# Fitting an antibody Fv to a DUF1987 domain-containing protein

This site asks a binder to cover exposed leucine, isoleucine and phenylalanine side chains while accommodating the carboxylates and lysines right beside them. The target is a DUF1987 domain-containing protein from a Bacteroidota bacterium, and the binder is an antibody Fv. Every structure and binding outcome here is a computational prediction, with nothing measured.

Target: MDVLRFDATEDLPYVMFDNSKGVFEIAKRSLPENAILFYEPLIEHVTEYLRTPKEETNVILHFDYISTSSTKQVMKMIMQFDELSKTKKVNLNWNYDIGDTDMLQTGSRLEKLTGMKFLFNEVRS

Starting Fv: VH: DVKLQESGGGLVQPGGSLKLSCAASGFTIDKKMMSWVRQTPEKRLEWVAYIANDEDESYYPDTVKGRFTISRDNAKNTLYLQMNSLKEDTAMYYCARLRVGSIGSIGMDVWGAGTTVTVSS VL: DIQMTQSPSSLSASLGGKVTITCKASQDIYKQLAWYQHKPGKGPRLLIHYASKLHPGIPSRFSGSGSGRDYSFSISNLEPEDIATYYCLQTLNGLTFGGGTKLEIK

Predicted complex (target, then binder):
């Protein structure tokens, strides 16, 4: 199982998906030119993980900014992890910077829409 | 056997319009990611349109944005490219299916043979 | 925008030989790169995806490698059917083709 790692750029997020450890992190800014094309490889990486998942999975979502089109794609991944959570332990962390009420609200909306239980963590940037 | 076949190319004046069609057989285009790619006279390949697998969202590079529209008719299993305000758009136009592989890579795995558009001054 | 610089623009090689074509990206693209073969009168043909994975049905004499910004494509045991133009495509952000490499066999 390969580790998928992208360093953050001005418009693309940091990504670290490690199937062997059951750790999935996306952070920073998500403004890809085409969100579906950018996120489909990440969604497929999660799909492959779900065939032989670990007993415990840790997901860390920590955005400085996320476009509406990226949010739709991240919601797809959250729903994949929600399905996993019915049979395995999944910790879905929604991390937001101190004072970023828009990002807290985004996380709260996604929690309601997906039905997945989030852990909300306020962090220093 | 999966196949894509383009049609609708031809000679058009600058400022004119043309609509290309791409008929699919051997698979259904419904809920597939589909694209148009052109080869310029200089033999460069350029992506010009992409239609998503959900809600038919469409994407274009700046060179054609606002002038080209990708769409599909799932009942006819046909992809379209409406081209307006034609200018430096002479090329061979291909339709292609986009696939995401099992390791998360993207490729255009099925291509048509192309249809030629010539914009003459 | 991610720029792709493909080299050489053309090359000539002998039957049974080996050629190597390179693509350099303007930023890291994390193996989100495919290689295509294009012959006149036909649509492009996907050879390699994820920098190094052969598409089903493609002969193993085609190979790809690379990471970061620097990617290579090779054909070994050149055959007459390999006369074509070859392109890389980055798929990390947007879709950008390299400029192409015309291969001739002498």
């Amino acid at each position: 199982m390969d580790v998928l790692r992208f360093d953050a750029t001005e418009d693309l997020p940091y990504v670290m998906f490690d199937n062997s450890k059951g750790v999935f992190e996306i952070a920073k800014r998500s403004l890809p030119e085409n969100a579906i094309l950018f996120y489909e490889p990440l969604i497929e990486h999660v799909t492959e993980y779900l065939r032989t998942p670990k007993e415990e999975t840790n997901v860390i979502l920590h955005f400085d900014y996320i476009s509406t089109s990226s949010t739709k794609q991240v919601m797809k991944m959250i729903m994949q992890f929600d399905e996993l959570s019915k049979t395995k332990k999944v910790n879905l962390n929604w991390n937001y910077d101190i004072g970023d009420t828009d990002m807290l609200q985004t996380g709260s909306r996604l929690e309601k829409l997906t039905g997945m239980k989030f852990l909300f963590n306020e962090v220093r940037s | 056997d999966v196949k894509l076949q383009e049609s609708g190319g031809g000679l058009v004046q600058p400022g004119g319009s043309l609509k290309l069609s791409c008929a699919a057989s051997g698979f259904t285009i419904d809920k597939k990611m589909m694209s148009w790619v052109r080869q310029t006279p200089e033999k460069r390949l350029e992506w010009v349109a992409y239609i998503a697998n959900d809600e038919d969202e469409s994407y274009y590079p700046d060179t054609v944005k606002g002038r080209f529209t990708i769409s599909r008719d799932n009942a006819k299993n046909t992809l379209y490219l409406q081209m307006n305000s034609l200018k430096e758009d002479t090329a061979m136009y291909y339709c292609a299916r986009l696939r995401v592989g099992s390791i998360g890579s993207i490729g255009m795995d099925v291509w048509g043979a192309g249809t030629t558009v010539t914009v003459s001054s | 925008d991610i720029q792709m610089t493909q080299s050489p623009s053309s090359l000539s090689a002998s039957l049974g030989g080996k050629v190597t074509i390179t693509c350099k990206a303007s930023q890291d693209i994390y193996k989100q790169l495919a290689w295509y073969q294009h012959k006149p009168g036909k649509g492009p043909r996907l050879l390699i995806h994820y920098a190094s994975k052969l598409h089903p049905g493609i002969p193993s004499r085609f190979s790809g490698s690379g990471s970061g910004r620097d990617y290579s494509f090779s054909i070994s045991n050149l055959e007459p059917e390999d006369i074509a133009t070859y392109y890389c495509l980055q798929t990390l952000n947007g879709l950008t083709f390299g400029g192409g490499t015309k291969l001739e066999i002498k």

Numbering runs sequentially along each chain. Binder residues are marked VH or VL, and unmarked residues belong to the target. Each variant is built on the best design so far, the parent sequence.

## 1. VH Asn53His, VH Gly104Leu and VL Asn93His

VH Asn53 hydrogen-bonds to Glu40, and VH Gly104 grazes Pro41. VL Asn93 rests against Leu12 and Glu33, bonding to the latter's backbone.

The predicted interface is far worse than the parent's, so the parent stays. No reliable pose emerges. Disrupted hydrogen bonds or added bulk could be responsible.

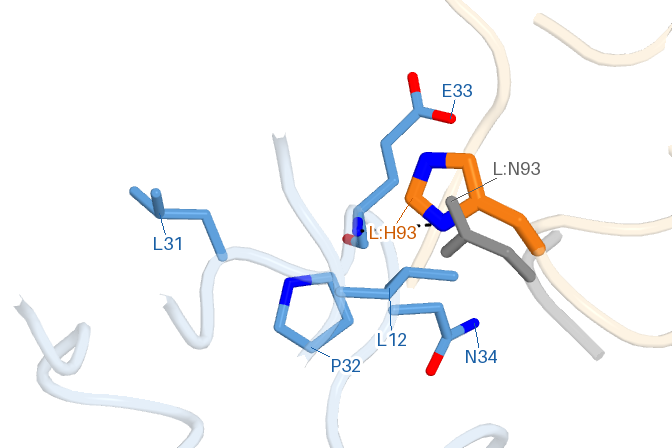
VL Asn93His near Leu12, Glu33 and Asn34, with the old side chain gray, the new one orange and target residues blue. Here and below, any dashes link polar atoms that lie close in one sampled model; the text follows the consensus of the predictions, so the two can differ.

## 2. VH Tyr50Lys, VL Tyr30Asn and VL Gly94Arg

VH Tyr50 lies against Asn34 and Leu37. VL Tyr30 contacts Phe6 and hydrogen-bonds to the Asp7 backbone, while VL Gly94 just reaches Glu33.

This variant is modelled as a worse binder and is dropped. Its placement is uncertain, but removing two aromatic rings plausibly costs packing.

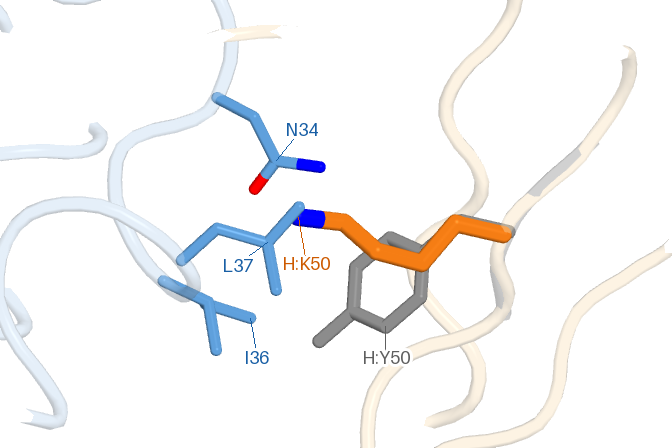
VH Tyr50Lys, overlaid on the parent's pose, near Asn34, Ile36 and Leu37.

## 3. VL Tyr30Phe

This mutation removes the hydroxyl from the CDR-L1 tyrosine that meets Phe6 and bonds to the Asp7 backbone.

The computed effect on binding is favorable, and the variant becomes the parent sequence. VL Phe30 lies against Phe6, Asp7 and Thr9, and VL Gln32 now reaches Phe6. The extra packing apparently outweighs the lost hydrogen bond.

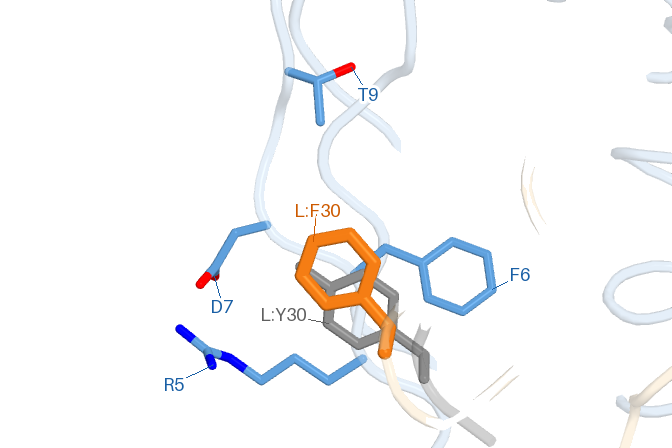
VL Tyr30Phe beside Phe6, Asp7 and Thr9.

## 4. VH Glu55Asp, VL Asn93Asp and VL Gly94Ser

VH Glu55 forms a salt bridge with Lys72. In CDR-L3, VL Asn93 contacts Leu12 and Glu33, and VL Gly94 skims Glu33, Asn34 and Leu37.

We'd expect stronger binding than the parent's, and all three mutations carry forward. VL Asp93 adds contact with Pro32 and a hydrogen bond to the Asn34 backbone, despite the like charge of nearby Glu33. VH Asp55 has no stable partner in this model, and VL Ser94 remains marginal. A closer fit to the target loop may explain the gain, though no mutation is isolated.

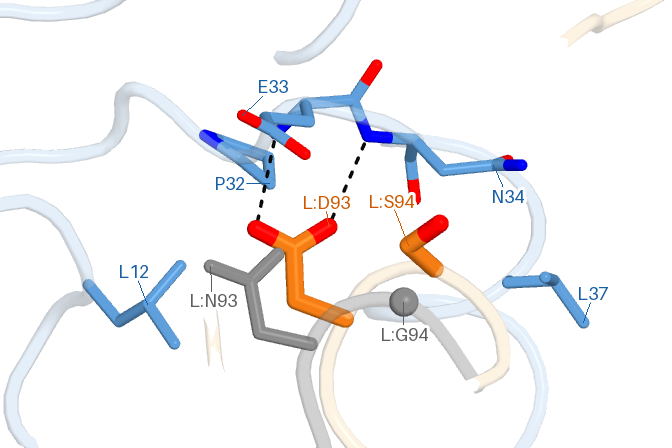
VL Asn93Asp and VL Gly94Ser near Leu12, Pro32, Glu33 and Asn34.

## 5. VL Phe30Asp

A carboxylate replaces the ring that covers Phe6, Asp7 and Thr9.

Estimated affinity is lower, so the ring stays. VL Asp30 touches only Phe6, while VL Gln32 loses Phe6 and VH Met33 loses Glu40. Aspartate probably covers too little surface and may be repelled by Asp7.

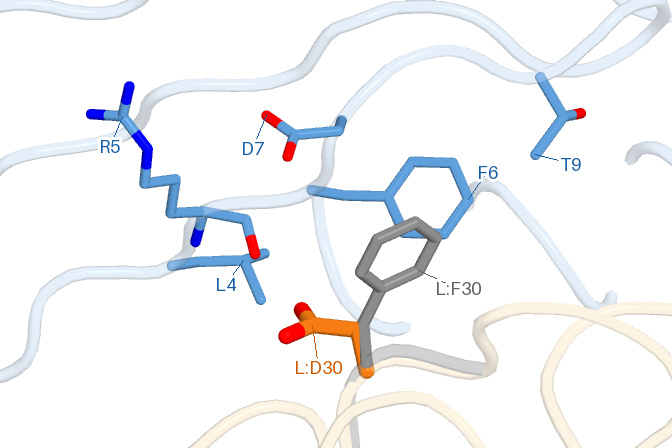
VL Phe30Asp beside Phe6, Asp7 and Thr9.

## 6. VH Met33Ile and VH Ile106Leu

Both positions face one target helix. VH Met33 in CDR-H1 meets Glu40, and VH Ile106 in CDR-H3 meets Leu37 and Pro41.

The interface is predicted to improve, making this the new parent sequence. Both residues keep those contacts, with VH Ile33 adding Leu37 and VH Leu106 adding Glu40, although VH Ala52 and VH Glu57 lose Ile36. The reshaped hydrophobic pair seems to fit the helix better.

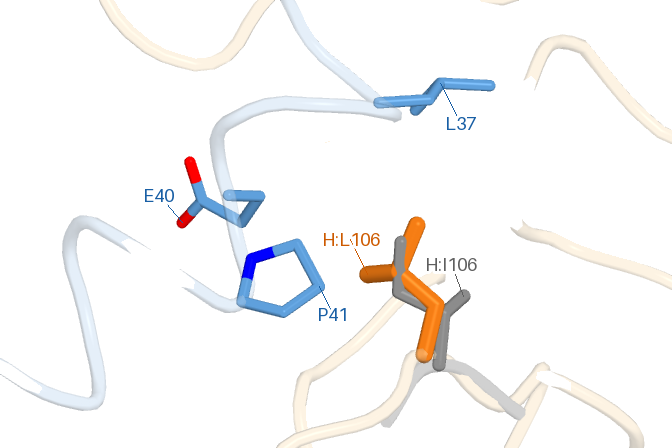
VH Ile106Leu against Leu37, Glu40 and Pro41.

## 7. VH Asp55Glu, VL Phe30Tyr and VL Asp93Asn

All three restore starting residues. In the current parent, VH Asp55 forms a salt bridge with Lys72, VL Phe30 covers Phe6, Asp7 and Thr9, and VL Asp93 bonds to the Glu33 and Asn34 backbones.

The variant is modelled as a far worse binder and is discarded. VH Glu55 keeps the bridge. VL Tyr30 regains its hydrogen bond but loses Thr9, and VL Asn93 loses Pro32 and Asn34. VH Tyr50 and VH Leu106 also shed contacts, suggesting a cost spread across the interface.

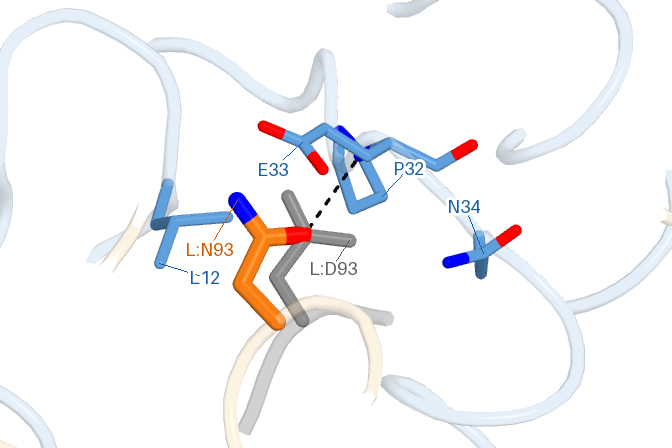
VL Asp93Asn near Leu12, Pro32, Glu33 and Asn34.

## 8. VH Leu106Lys and VL Asp93Ser

VH Leu106 spans Leu37, Glu40 and Pro41, while VL Asp93 sits against Leu12 and the loop from Pro32 to Asn34.

The predicted effect on binding is unfavorable, and neither mutation is kept. VH Lys106 bonds to the Leu37 backbone but leaves Glu40. VL Ser93 gains Phe38 and loses Glu33, and VH Ile33 loses its helix contacts. A charge on this hydrophobic patch may be costly, though the serine could also contribute.

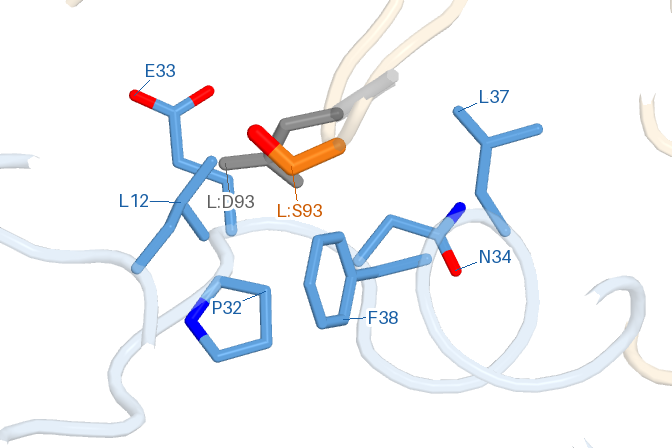
VL Asp93Ser near Leu12, Pro32, Asn34 and Phe38.

## 9. VH Leu98Phe, VH Gly104Gln and VH Leu106Met

In CDR-H3, VH Leu98 brushes Leu37, VH Gly104 skims Met1, Leu4 and Pro41, and VH Leu106 covers Leu37, Glu40 and Pro41.

We'd expect weaker binding, so the parent stands. VH Phe98 meets Leu37 and VH Gln104 meets Met1, but VH Met106 loses Leu37. VH Val100 gives up Glu40 and Glu44 as VH Ile103 picks up Glu44, His45 and Glu48. The loop appears to rearrange into a poorer fit.

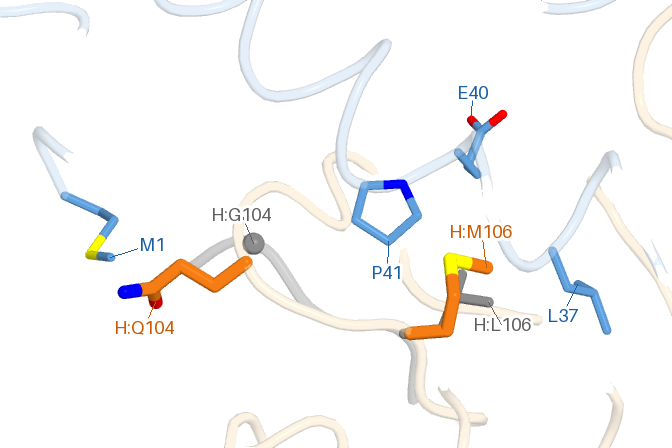
VH Leu106Met and VH Gly104Gln near Met1, Leu37, Glu40 and Pro41.

## 10. VH Leu98Asp

This CDR-H3 leucine makes only glancing contact with Leu37.

Estimated affinity is far lower, and leucine is retained. The variant has no dependable pose, and so small a contact cannot explain the drop. The leucine may support the loop from a place where charge is poorly tolerated.

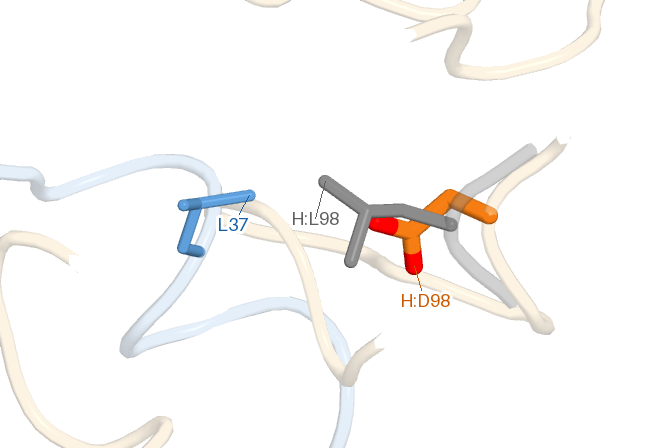
VH Leu98Asp, overlaid on the parent's pose, near Leu37.

## 11. VH Asn53Pro, VH Asp55Gly and VH Leu106Ile

In CDR-H2, VH Asn53 hydrogen-bonds to Glu40 and VH Asp55 pairs with Lys72. VH Leu106 lies across Leu37, Glu40 and Pro41.

The computed interface is much worse, leaving the parent unchanged. Neither VH Pro53 nor VH Gly55 holds a contact, VH Ile106 misses Glu40, and VH Asp54 loses its bridge to Lys76. VH Asp56 and VH Glu57 engage Lys72 instead, which apparently cannot replace the original polar network.

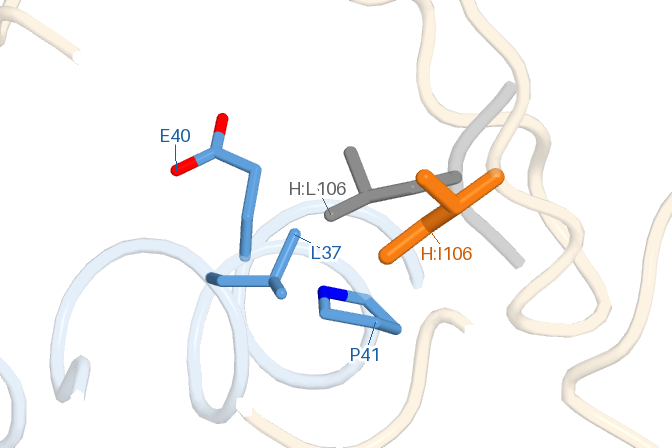
VH Leu106Ile against Leu37, Glu40 and Pro41.

## 12. VL Gln32Leu, VL Thr91Trp and VL Leu92Tyr

VL Gln32 contacts Phe6, VL Thr91 grazes Leu37, and VL Leu92 nestles among Phe6, Leu12 and Phe38.

This variant is predicted to bind far worse and is set aside. VL Leu32 keeps Phe6, VL Trp91 reaches Pro41 and VL Tyr92 adds Thr9. However, VH Ile33 and VH Leu106 both lose Leu37, and the latter also loses Glu40. The larger rings may wedge VH away from the helix.

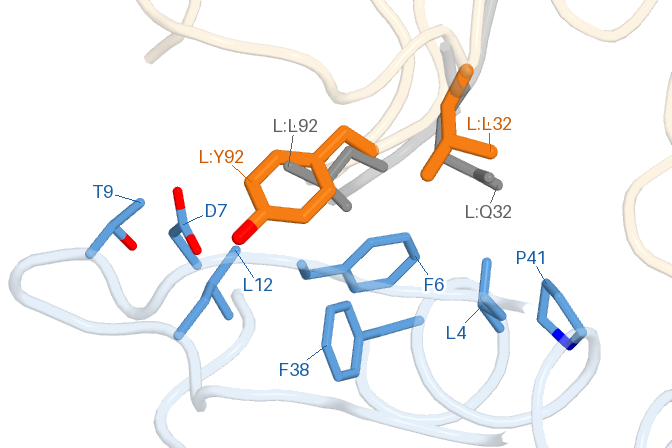
VL Leu92Tyr and VL Gln32Leu near Phe6, Thr9, Leu12 and Phe38.

## 13. VH Tyr50Leu

This CDR-H2 tyrosine now hydrogen-bonds to Asn34 and lies against Asn34, Ile36 and Leu37.

The modelled effect on binding is about neutral, and the parent is kept. VH Leu50 touches only Leu37, and VH Ile33 loses that residue. New contacts may compensate: VH Ala52 with Ile36, VH Tyr59 with Asn34, and VH Asp54 with Lys72.

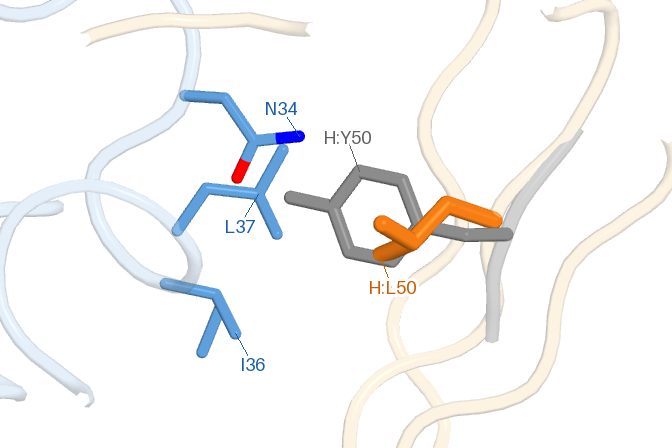
VH Tyr50Leu beside Asn34, Ile36 and Leu37.

## 14. VH Ile33Val and VH Asp55Gln

VH Ile33 presses against Leu37 and Glu40, and VH Asp55 pairs with Lys72.

We'd expect much weaker binding, so neither mutation carries forward. VH Val33 scarcely reaches Leu37, and neutral VH Gln55 finds no lasting partner. Lost packing, the lost salt bridge or both could be the cause.

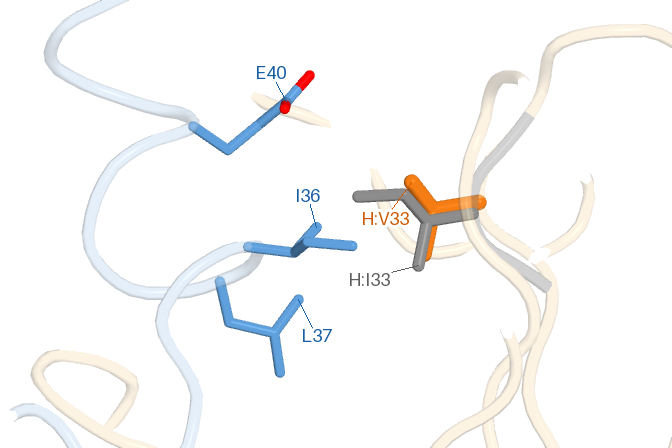
VH Ile33Val near Ile36, Leu37 and Glu40.

## 15. VH Glu57Phe

This CDR-H2 glutamate sits at the edge of contact with Lys72.

Estimated affinity is lower than the parent's, and glutamate stays. VH Phe57 gains contact with Ile36, so the contacts alone don't explain the result. Negative charge near Lys72 may help even without a stable salt bridge.

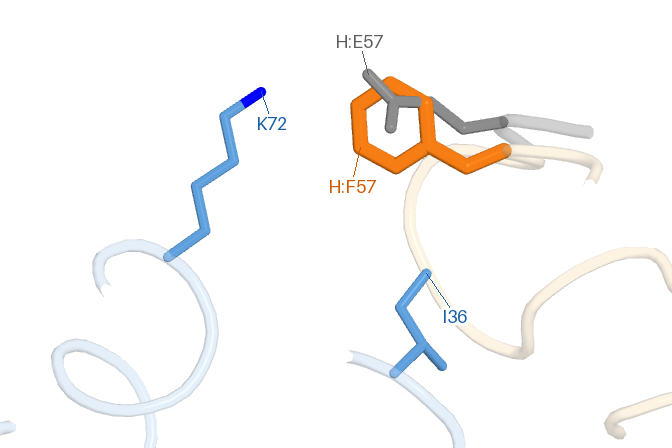
VH Glu57Phe near Ile36 and Lys72.

## 16. VH Ile103Leu

This CDR-H3 isoleucine rests on Met1.

The predicted interface is about equal to that of the parent, which is retained. VH Leu103 adds His45 and Glu48 while VH Leu106 loses Pro41, possibly an even trade.

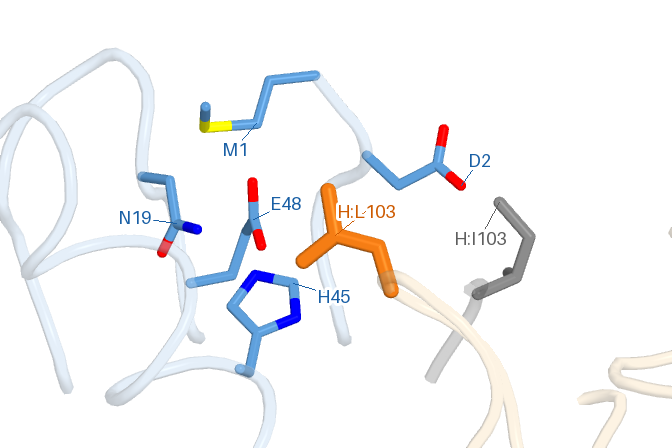
VH Ile103Leu near Met1, His45 and Glu48.

## The best design and what this target wants

Variant 6 is the best overall, with predicted binding far better than the starting Fv's. It carries VH Met33Ile, VH Glu55Asp, VH Ile106Leu, VL Tyr30Phe, VL Asn93Asp and VL Gly94Ser.

Final Fv: VH: DVKLQESGGGLVQPGGSLKLSCAASGFTIDKKIMSWVRQTPEKRLEWVAYIANDDDESYYPDTVKGRFTISRDNAKNTLYLQMNSLKEDTAMYYCARLRVGSIGSLGMDVWGAGTTVTVSS VL: DIQMTQSPSSLSASLGGKVTITCKASQDIFKQLAWYQHKPGKGPRLLIHYASKLHPGIPSRFSGSGSGRDYSFSISNLEPEDIATYYCLQTLDSLTFGGGTKLEIK

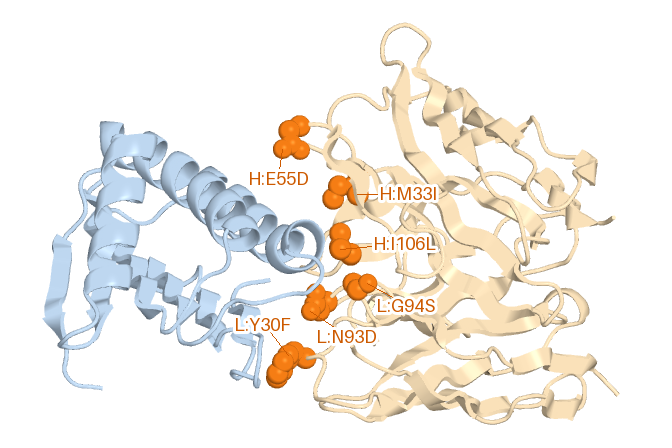
The final complex, with the target pale blue, the binder pale orange and side chains that differ from the start as orange spheres.

The predictions favor medium-sized aliphatic side chains along the helix bearing Leu37, Glu40 and Pro41, supplied by VH Ile33, VH Val100, VH Leu106 and VL Leu95. Around Phe6, they favor VL Phe30 over tyrosine or aspartate, with VL Leu92 alongside. Leucine is tolerated in place of VH Tyr50 or VH Ile103.

The favored models surround this packing with specific polar contacts. VL Asp93 bonds to the Glu33 and Asn34 backbones, VH Asn53 bonds to Glu40, and VH Asp54 and VH Asp55 pair with Lys76 and Lys72, respectively.

Single mutations argue against aspartate at VL position 30 or VH position 98, and against phenylalanine at VH position 57. Less certainly, the combined mutations argue against bulky rings at VL positions 91 and 92, lysine at VH position 106, shortening VH Ile33 and neutralizing VH Asp55. In these predictions, new contacts rarely pay when they come at the expense of packing on the central helix.